Q: An arginine juts from a target helix beside an exposed strand edge. How does this 64-residue minibinder meet that site on phosphopantetheine adenylyltransferase from Actinomycetaceae?

Target: MRVLFAGSFDPITIGHADIITRAASFADELVVAVGVNPKKKYMFDQDKRVDMVNAVVAQLGNVRTVKMEGTLIDCAKSNDVSFIVKGVRSQSDVDTELAQAAVNRDLGGVETLFIPSLPELSLVSSSMVRELVHLGLSVSRYVPNEIEPFVAQNRAKKGH

Starting binder: MKKSKIFFPIMGKSKGKVFAILPIDLEYYKENPELNKKIFELIERFYKKGLIDKETFEKFKKLF

Predicted structure:
């Protein structure tokens, strides 16, 4: 059973790591797909976001990171996945995601499994982490330790 | 046209914490047996991992 978890991961957070750990615990293989939304500005380029995900998941023996090319359905088909995993923050988020999950099922033949955030992680987001980086504040409480060198590199580039 | 969906919470070992939420659409699965099989395989994995108790798993076996 192969499972797909897609996102921007700009950067990967402890919220993402929790979802990845839970999905990897029941799958034979977890594919983590790093995407690009044309409407979104990214703090880290796609190659850096892939490197950060790889650094976080390196100790998991059954996780593979890919660049998502094309649609989520295209990625699911090309990686022969049985299920898509979607992180949700609340029950109302599940309702919002249902239409997309039905389309993915109808067009891609894959159901969506929802993984709710632990209550203590519900406020953690990549956008909050990016704001802390812009303000020059510590991100250590909100990202895996492996991310700290990437944040330091990003700040050094801007400082010069 | 009536559609029947349920959202089944998979409870972890920690009381009151949800491990995952599984959408189940038995009417859709009647017309899609390959997906029916994949959903049941996932439920079986959750049972083997201790995320679904025996009583709940036996109920799913009757539905699928």
């Amino acid at each position: 059973m192969r499972v797909l978890f897609a996102g921007s991961f700009d950067p990967i957070t402890i919220g993402h790591a929790d979802i990845i750990t839970r999905a990897a615990s029941f799958a034979d293989e977890l594919v983590v797909a790093v995407g690009v939304n044309p409407k979104k500005k990214y703090m880290f380029d796609q190659d850096k976001r892939v490197d950060m995900v790889n650094a976080v998941v390196a100790q998991l023996g059954n996780v593979r990171t890919v660049k998502m090319e094309g649609t989520l359905i295209d990625c699911a088909k090309s990686n022969d996945v049985s299920f898509i995993v979607k992180g949700v923050r609340s029950q109302s988020d599940v309702d919002t995601e249902l239409a997309q999950a039905a389309v993915n099922r109808d067009l891609g033949g894959v159901e969506t499994l929802f993984i709710p955030s632990l209550p203590e992680l519900s406020l953690v987001s990549s956008s909050m982490v990016r704001e802390l980086v812009h303000l020059g504040l510590s991100v250590s409480r909100y990202v895996p330790n492996e991310i700290e060198p990437f944040v330091a590199q990003n700040r050094a580039k801007k400082g010069h | 046209m009536k559609k029947s969906k349920i959202f089944f919470p998979i409870m972890g070992k920690s009381k009151g914490k949800v491990f995952a939420i599984l959408p189940i659409d038995l009417e859709y699965y009647k017309e899609n047996p390959e997906l029916n099989k994949k959903i049941f395989e996932l439920i079986e994995r959750f049972y083997k991992k201790g995320l679904i108790d025996k009583e709940t798993f036996e109920k799913f076996k009757k539905l699928f």

A: That arginine, Arg105, forms a salt bridge with binder Asp25. The binder's second strand pairs with target Phe114, while its second helix covers target Phe26 and Phe83. All structures and binding changes here are computed predictions, not observations. Each round mutates the incumbent, the best binder so far, and the contact partners named are the target's.

Q: Strand residue Phe19 touches Arg22 and Phe26; in the helices, Tyr29 hydrogen-bonds to Glu111 and Lys38 meets Phe83. Does the Phe19→Tyr, Tyr29→Gln, Lys38→Ile variant enhance binding?

A: No, it reduces predicted binding. Tyr19 adds hydrogen bonds and Ile38 keeps Phe83, but Gln29 loses Glu111, which may outweigh those gains.

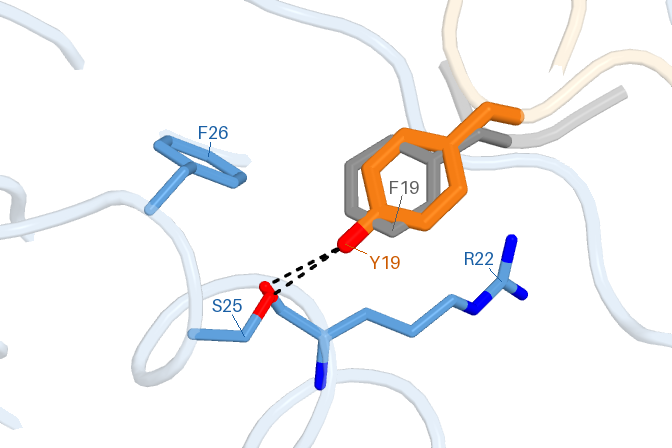
Phe19→Tyr, old side chain gray and new orange, with target Arg22, Ser25 and Phe26 in blue. The close-ups each come from a single predicted structure, whose polar contacts are dashed; the description keeps to bonds found in a majority of the models.

Q: Strand residue Met11 has no steady partner, while helical Tyr28 touches Arg105 and hydrogen-bonds to Asp106. What happens to affinity with Met11→Val, Phe19→Leu, Tyr28→Lys and Lys38→Asn?

A: Predicted affinity rises, making this the incumbent. Lys28 forms a salt bridge with Asp106, Asn38 meets Ser82 and Phe83, Leu19 only grazes the target and Val11 stays clear. The new charge pair may help, though binder Asp25 loses its own.

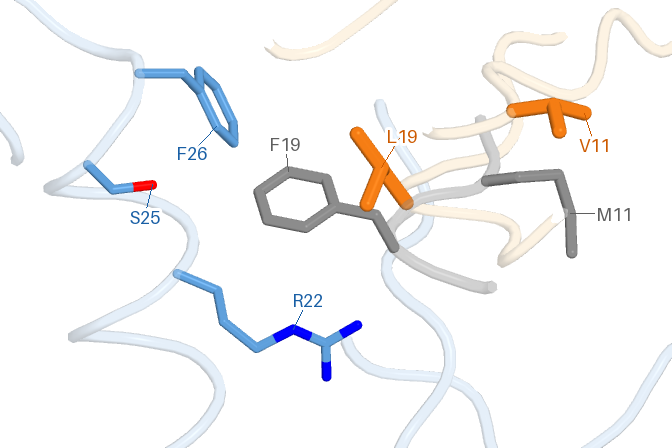
Phe19→Leu and Met11→Val, with target Arg22, Ser25 and Phe26.

Q: On the first strand, Phe7 touches Leu98 and Ile10 grazes Leu113; loop residue Asn32 brushes Gly109, and helical Ile39 meets Phe83 and Glu111. Has binding improved with Phe7→Tyr, Ile10→Val, Asn32→Ile and Ile39→Arg?

A: No, modelled binding has declined sharply. Tyr7 and Val10 disengage, and Ile32 skims Arg105. Arg39 pairs with Glu111 but sits near Arg105, where like charges probably repel.

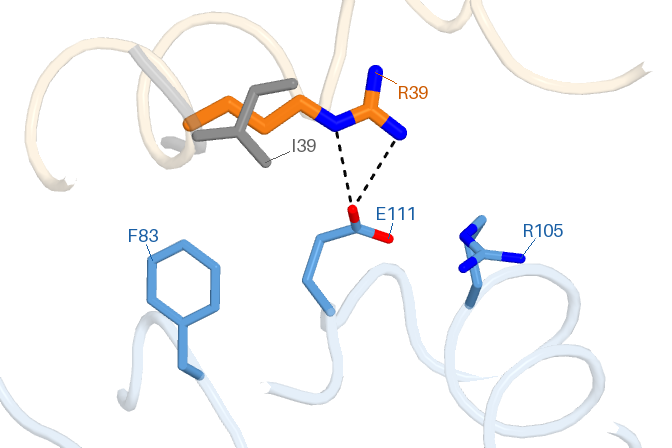
Ile39→Arg, with target Phe83, Arg105 and Glu111.

Q: Strand residue Pro23 touches Phe114, its backbone bonding to Arg105. Helical Leu35 meets Arg105, Gly109 and Glu111; loop residue Ser14 is free. True or false: Phe7→Tyr, Ser14→Glu, Pro23→Tyr and Leu35→Ile strengthen binding.

A: False; predicted binding gets much weaker. Tyr7 gains a hydrogen bond to Asp95, Tyr23 trades Phe114 for Leu98, and Ile35 loses Gly109. These contacts hardly explain the drop.

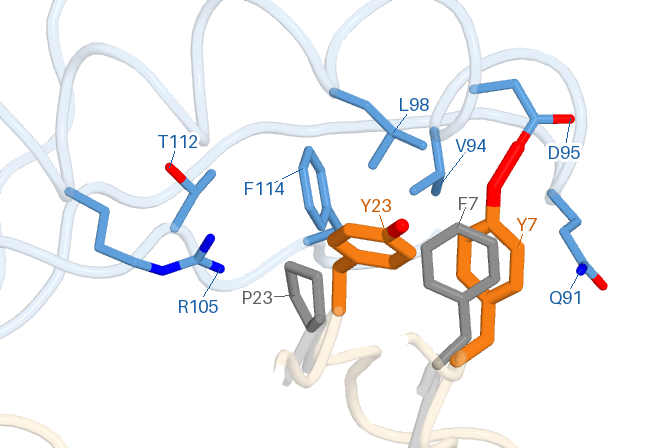
Phe7→Tyr and Pro23→Tyr, with target Asp95, Leu98, Arg105 and Phe114.

Q: Do Pro23→Tyr and Leu35→Ile give better affinity alongside Asn36→Arg, at a helix position with no partner?

A: No, poorer computed affinity. Tyr23 again reaches Leu98, Ile35 keeps leucine's partners and Arg36 finds none, leaving the cause unclear.

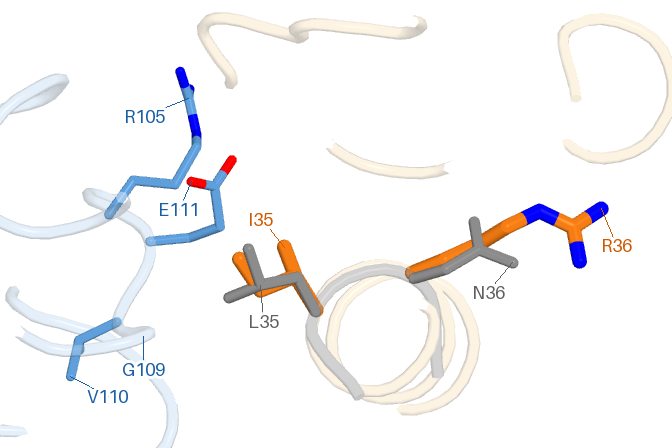
Leu35→Ile and Asn36→Arg, with target Arg105, Gly109 and Glu111.

Q: Phe7 holds Leu98, Pro23 Phe114, Lys28 Asp106, and Asn38 Ser82. Does the Phe7→Tyr, Pro23→Gly, Lys28→Tyr, Asn38→Lys variant represent an improvement?

A: No, a large predicted regression. The binder cannot be placed reliably. Glycine may loosen the strand, and tyrosine cannot supply lysine's charge.

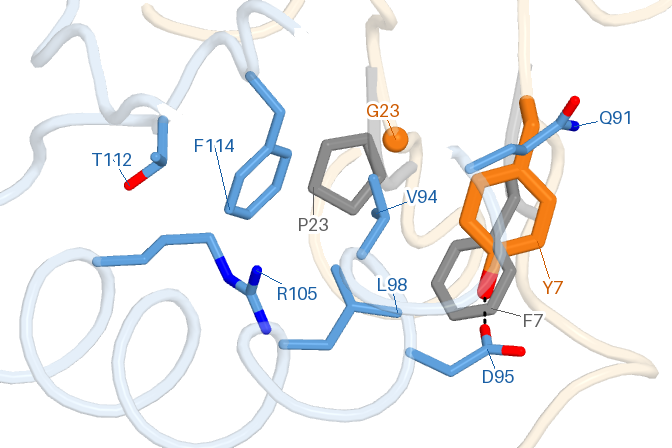
Phe7→Tyr and Pro23→Gly, with target Leu98, Arg105 and Phe114.

Q: Leu42, along the helix from Leu35 and Ile39, nestles among target Met1, Phe26, Phe83 and Leu113. Do Phe7→Leu, Leu35→Phe, Ile39→Met and Leu42→Phe enhance binding?

A: No, they greatly reduce modelled binding. The new side chains keep most partners, but binder Asn38 loses Ser82 and Phe83. Extra bulk may displace the helix.

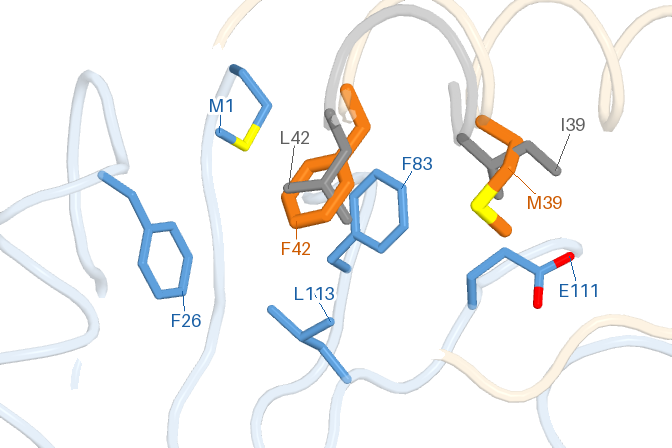
Leu42→Phe and Ile39→Met, with target Phe26, Phe83, Glu111 and Leu113.

Q: Leu19 grazes Arg22, Lys28 pairs with Asp106, and Leu42 and Lys49 share Phe26. What happens to affinity with Leu19→Asn, Lys28→Arg, Leu42→Val and Lys49→Asn?

A: Predicted affinity falls steeply. No dependable arrangement emerges, so it is only an inference that valine underfills the hydrophobic patch.

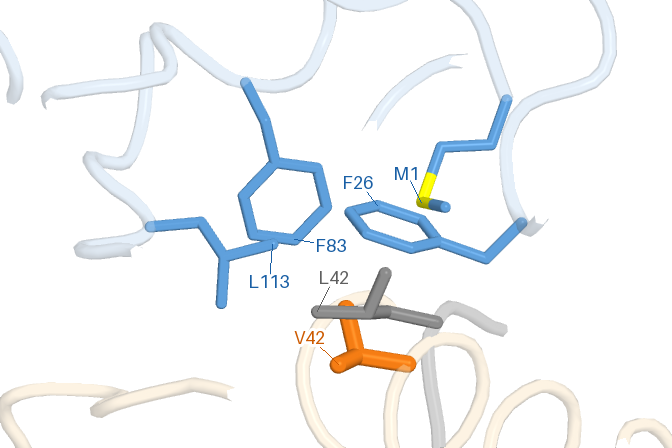
Leu42→Val, with target Met1, Phe26, Phe83 and Leu113.

Q: The binder's own Met1 is free, Pro23 touches Phe114, and Ile39 spans Phe83 and Glu111. Has binding improved with Met1→Leu, Pro23→Tyr and Ile39→Val?

A: Yes, predicted binding has improved, and this becomes the incumbent. Tyr23 rests on Leu98 and keeps the backbone bond, Val39 retains Phe83, Leu1 stays free, and binder Asp25 regains Arg105. Both earlier Tyr23 variants carried Ile35, which now looks suspect.

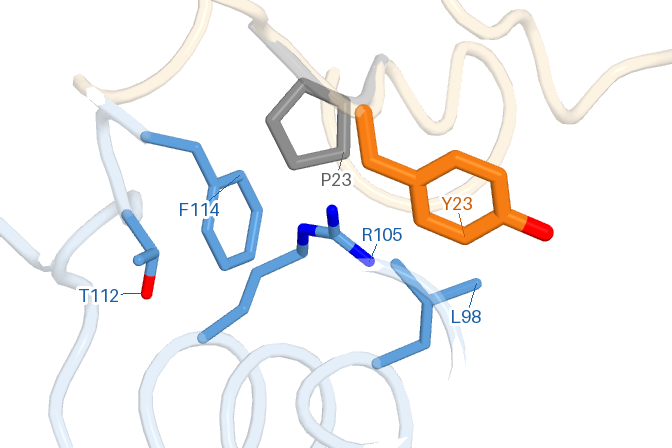
Pro23→Tyr, with target Leu98, Arg105 and Phe114.

Q: Ile21 pairs backbone to backbone with Phe114, Leu19 brushes Pro116, and Asn38 meets Ser82 and Phe83. True or false: Leu19→Phe, Ile21→Pro and Asn38→Lys strengthen binding.

A: False; computed binding gets far weaker. Phe19 makes only glancing contact and Lys38 loses Ser82. Pro21, having no amide hydrogen, loses the strand pairing, probably the main cost.

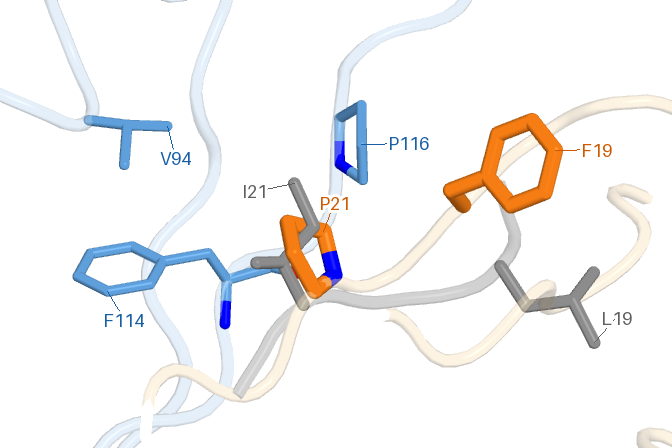
Ile21→Pro and Leu19→Phe, with target Val94, Phe114 and Pro116.

Q: Tyr23 holds Leu98 and Arg105, Tyr29 holds Glu111, and Leu35 now covers Arg105, Gly109 and Val110. Do Tyr23→Phe, Tyr29→Ala and Leu35→Ile give better affinity?

A: No, much poorer predicted affinity. Phe23 loses the backbone bond to Arg105, Ala29 cannot reach Glu111, and Ile35 swaps Val110 for Glu111. The missing hydrogen bonds plausibly matter.

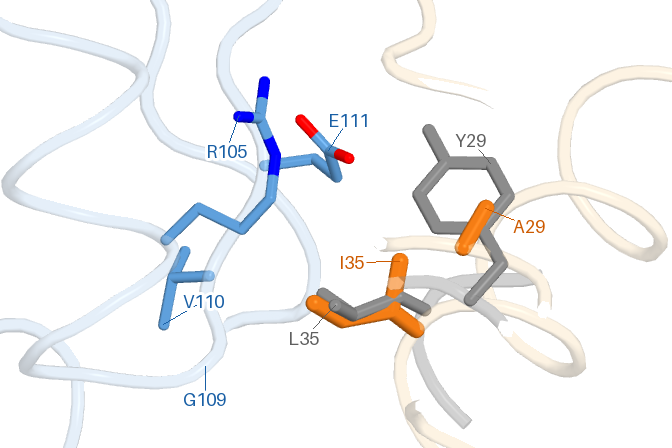
Leu35→Ile and Tyr29→Ala, with target Arg105, Val110 and Glu111.

Q: Ile21 pairs with Phe114, Tyr29 with Glu111 and helical Arg45 with Asp28, while Val39 touches Phe83. Do Ile21→Met, Tyr29→Lys, Val39→Lys and Arg45→Glu represent an improvement?

A: No, a large modelled regression. Met21 preserves the pairing and Lys39 bridges to Glu111, but Lys29 disengages. Glu45 faces Asp28, probably turning attraction into repulsion.

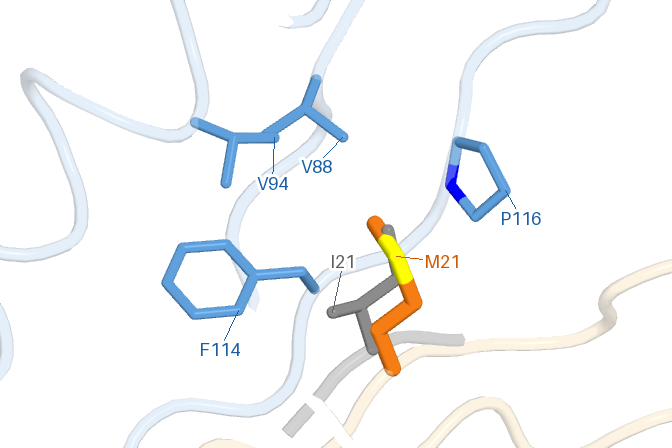
Ile21→Met, with target Val94, Phe114 and Pro116.

Q: Phe7 now lies against Gln91 and Val94, with Tyr23 on Leu98 and Tyr29 on Glu111. Do Phe7→Val, Tyr23→His and Tyr29→Ser enhance binding?

A: No, they reduce predicted binding. His23 keeps tyrosine's contacts, but Val7 merely brushes Gln91 and Ser29 loses Glu111. Both seem too short.

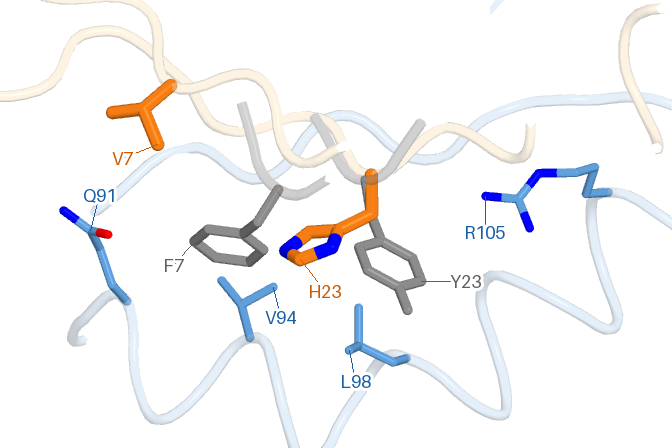
Tyr23→His and Phe7→Val, with target Gln91, Val94, Leu98 and Arg105.

Q: With Phe7 on Val94, Leu19 skimming Arg22, Leu35 on Arg105 and Val39 on Phe83, what happens to affinity after Phe7→Tyr, Leu19→Pro, Leu35→Ile and Val39→Ile?

A: Computed affinity falls sharply. Pro19 and Ile39 keep similar contacts, but Tyr7 loses Val94 and Ile35 touches only Glu111. Poorer packing may be responsible.

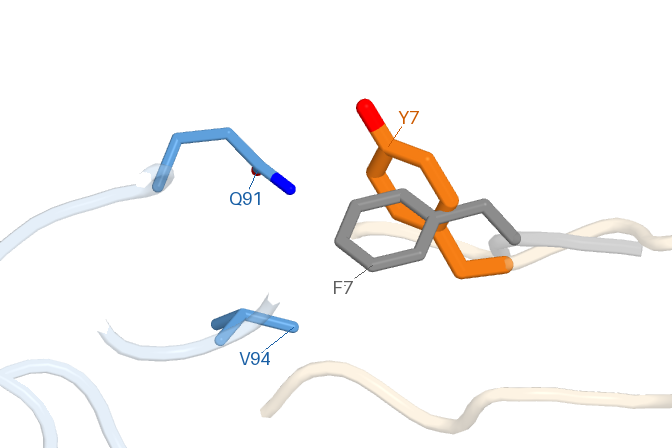
Phe7→Tyr, with target Gln91 and Val94.

Q: Helical Leu26 has no steady partner. From the same incumbent, has binding improved with Phe7→Tyr, Leu19→Phe, Leu26→Ile and Val39→Ile?

A: No, predicted binding has declined greatly. Phe19 recovers Arg22 and Phe26, while Ile26 stays free and Ile39 keeps Phe83. Tyr7 disengages and binder Asp25 loses Arg105, which perhaps costs more.

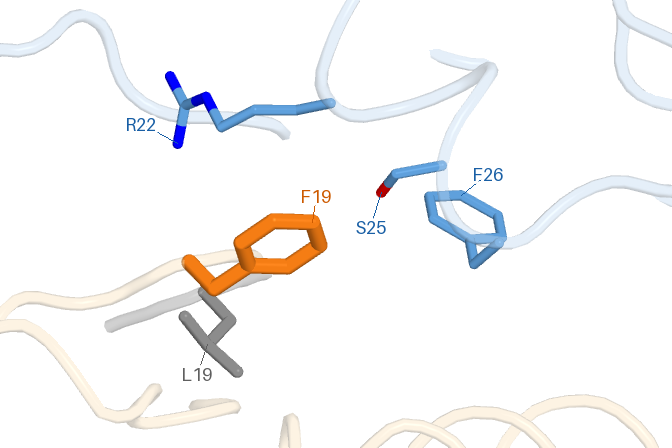
Leu19→Phe, with target Arg22, Ser25 and Phe26.

Q: Strand residue Ala20 shares Leu113 with Leu42, and Arg45 bridges to Asp28. True or false: Ala20→Leu, Leu42→Ile and Arg45→Glu strengthen binding.

A: False; modelled binding gets much weaker. The binder's position becomes uncertain, though crowding at Leu113 and repulsion from Asp28 are plausible causes.

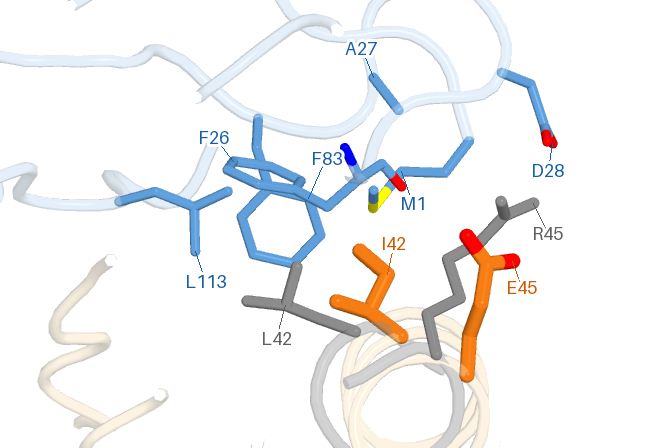
Leu42→Ile and Arg45→Glu, with target Phe26, Asp28, Phe83 and Leu113.

Q: Loop residue Lys3 is free, strand residue Ile24 grazes Arg105, and Leu35 lies against it. Do Lys3→Leu, Ile24→Val and Leu35→Ile give better affinity?

A: No, far poorer predicted affinity. Leu3 brushes Leu98 and Arg105, but binder Val24, Asp25 and Ile35 all lose that arginine, the likely cost.

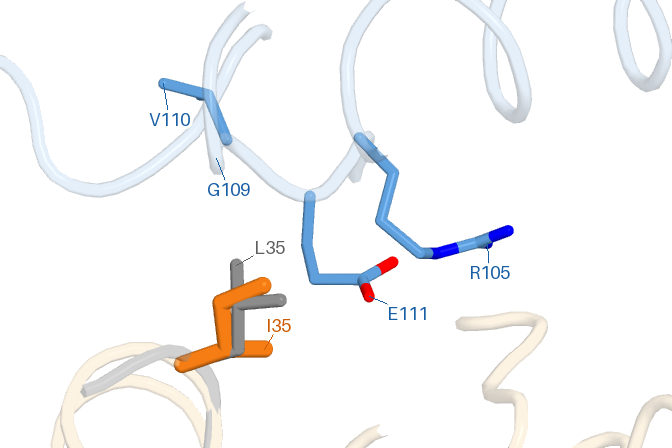
Leu35→Ile, with target Arg105, Gly109, Val110 and Glu111.

Q: Which design comes out best overall?

A: The one from round nine, predicted to bind better than the start. It carries Met1→Leu, Met11→Val, Phe19→Leu, Pro23→Tyr, Tyr28→Lys, Lys38→Asn and Ile39→Val.

Final binder: LKKSKIFFPIVGKSKGKVLAILYIDLEKYKENPELNKNVFELIERFYKKGLIDKETFEKFKKLF

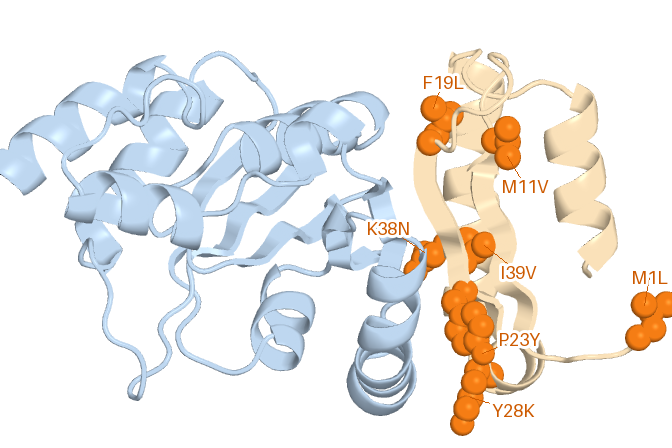
The final complex, target pale blue and binder pale orange, with side chains changed from the start as orange spheres.

Q: What does this target want from a binder?

A: Mutations come in groups, so individual roles are inferred. The predictions favor a strand whose backbone pairs with target Phe114 at position 21, with small Ala20 against Leu113 and aromatic Phe7 and Tyr23 covering Val94 and Leu98. Around target Arg105, Asp106 and Glu111, they favor acidic Asp25, basic Lys28, hydrogen-bonding Tyr29 and nonpolar Leu35. Along the second helix, they favor modestly sized Val39 and Leu42 on the target's Phe26 and Phe83 patch, with Arg45 opposite Asp28.

They disfavor proline at binder position 21, positive charge at 39, negative charge at 45 and replacing Tyr29 or Leu42. Even conservative swaps deserve caution: every variant carrying Phe7→Tyr or Leu35→Ile is predicted to bind worse than its incumbent.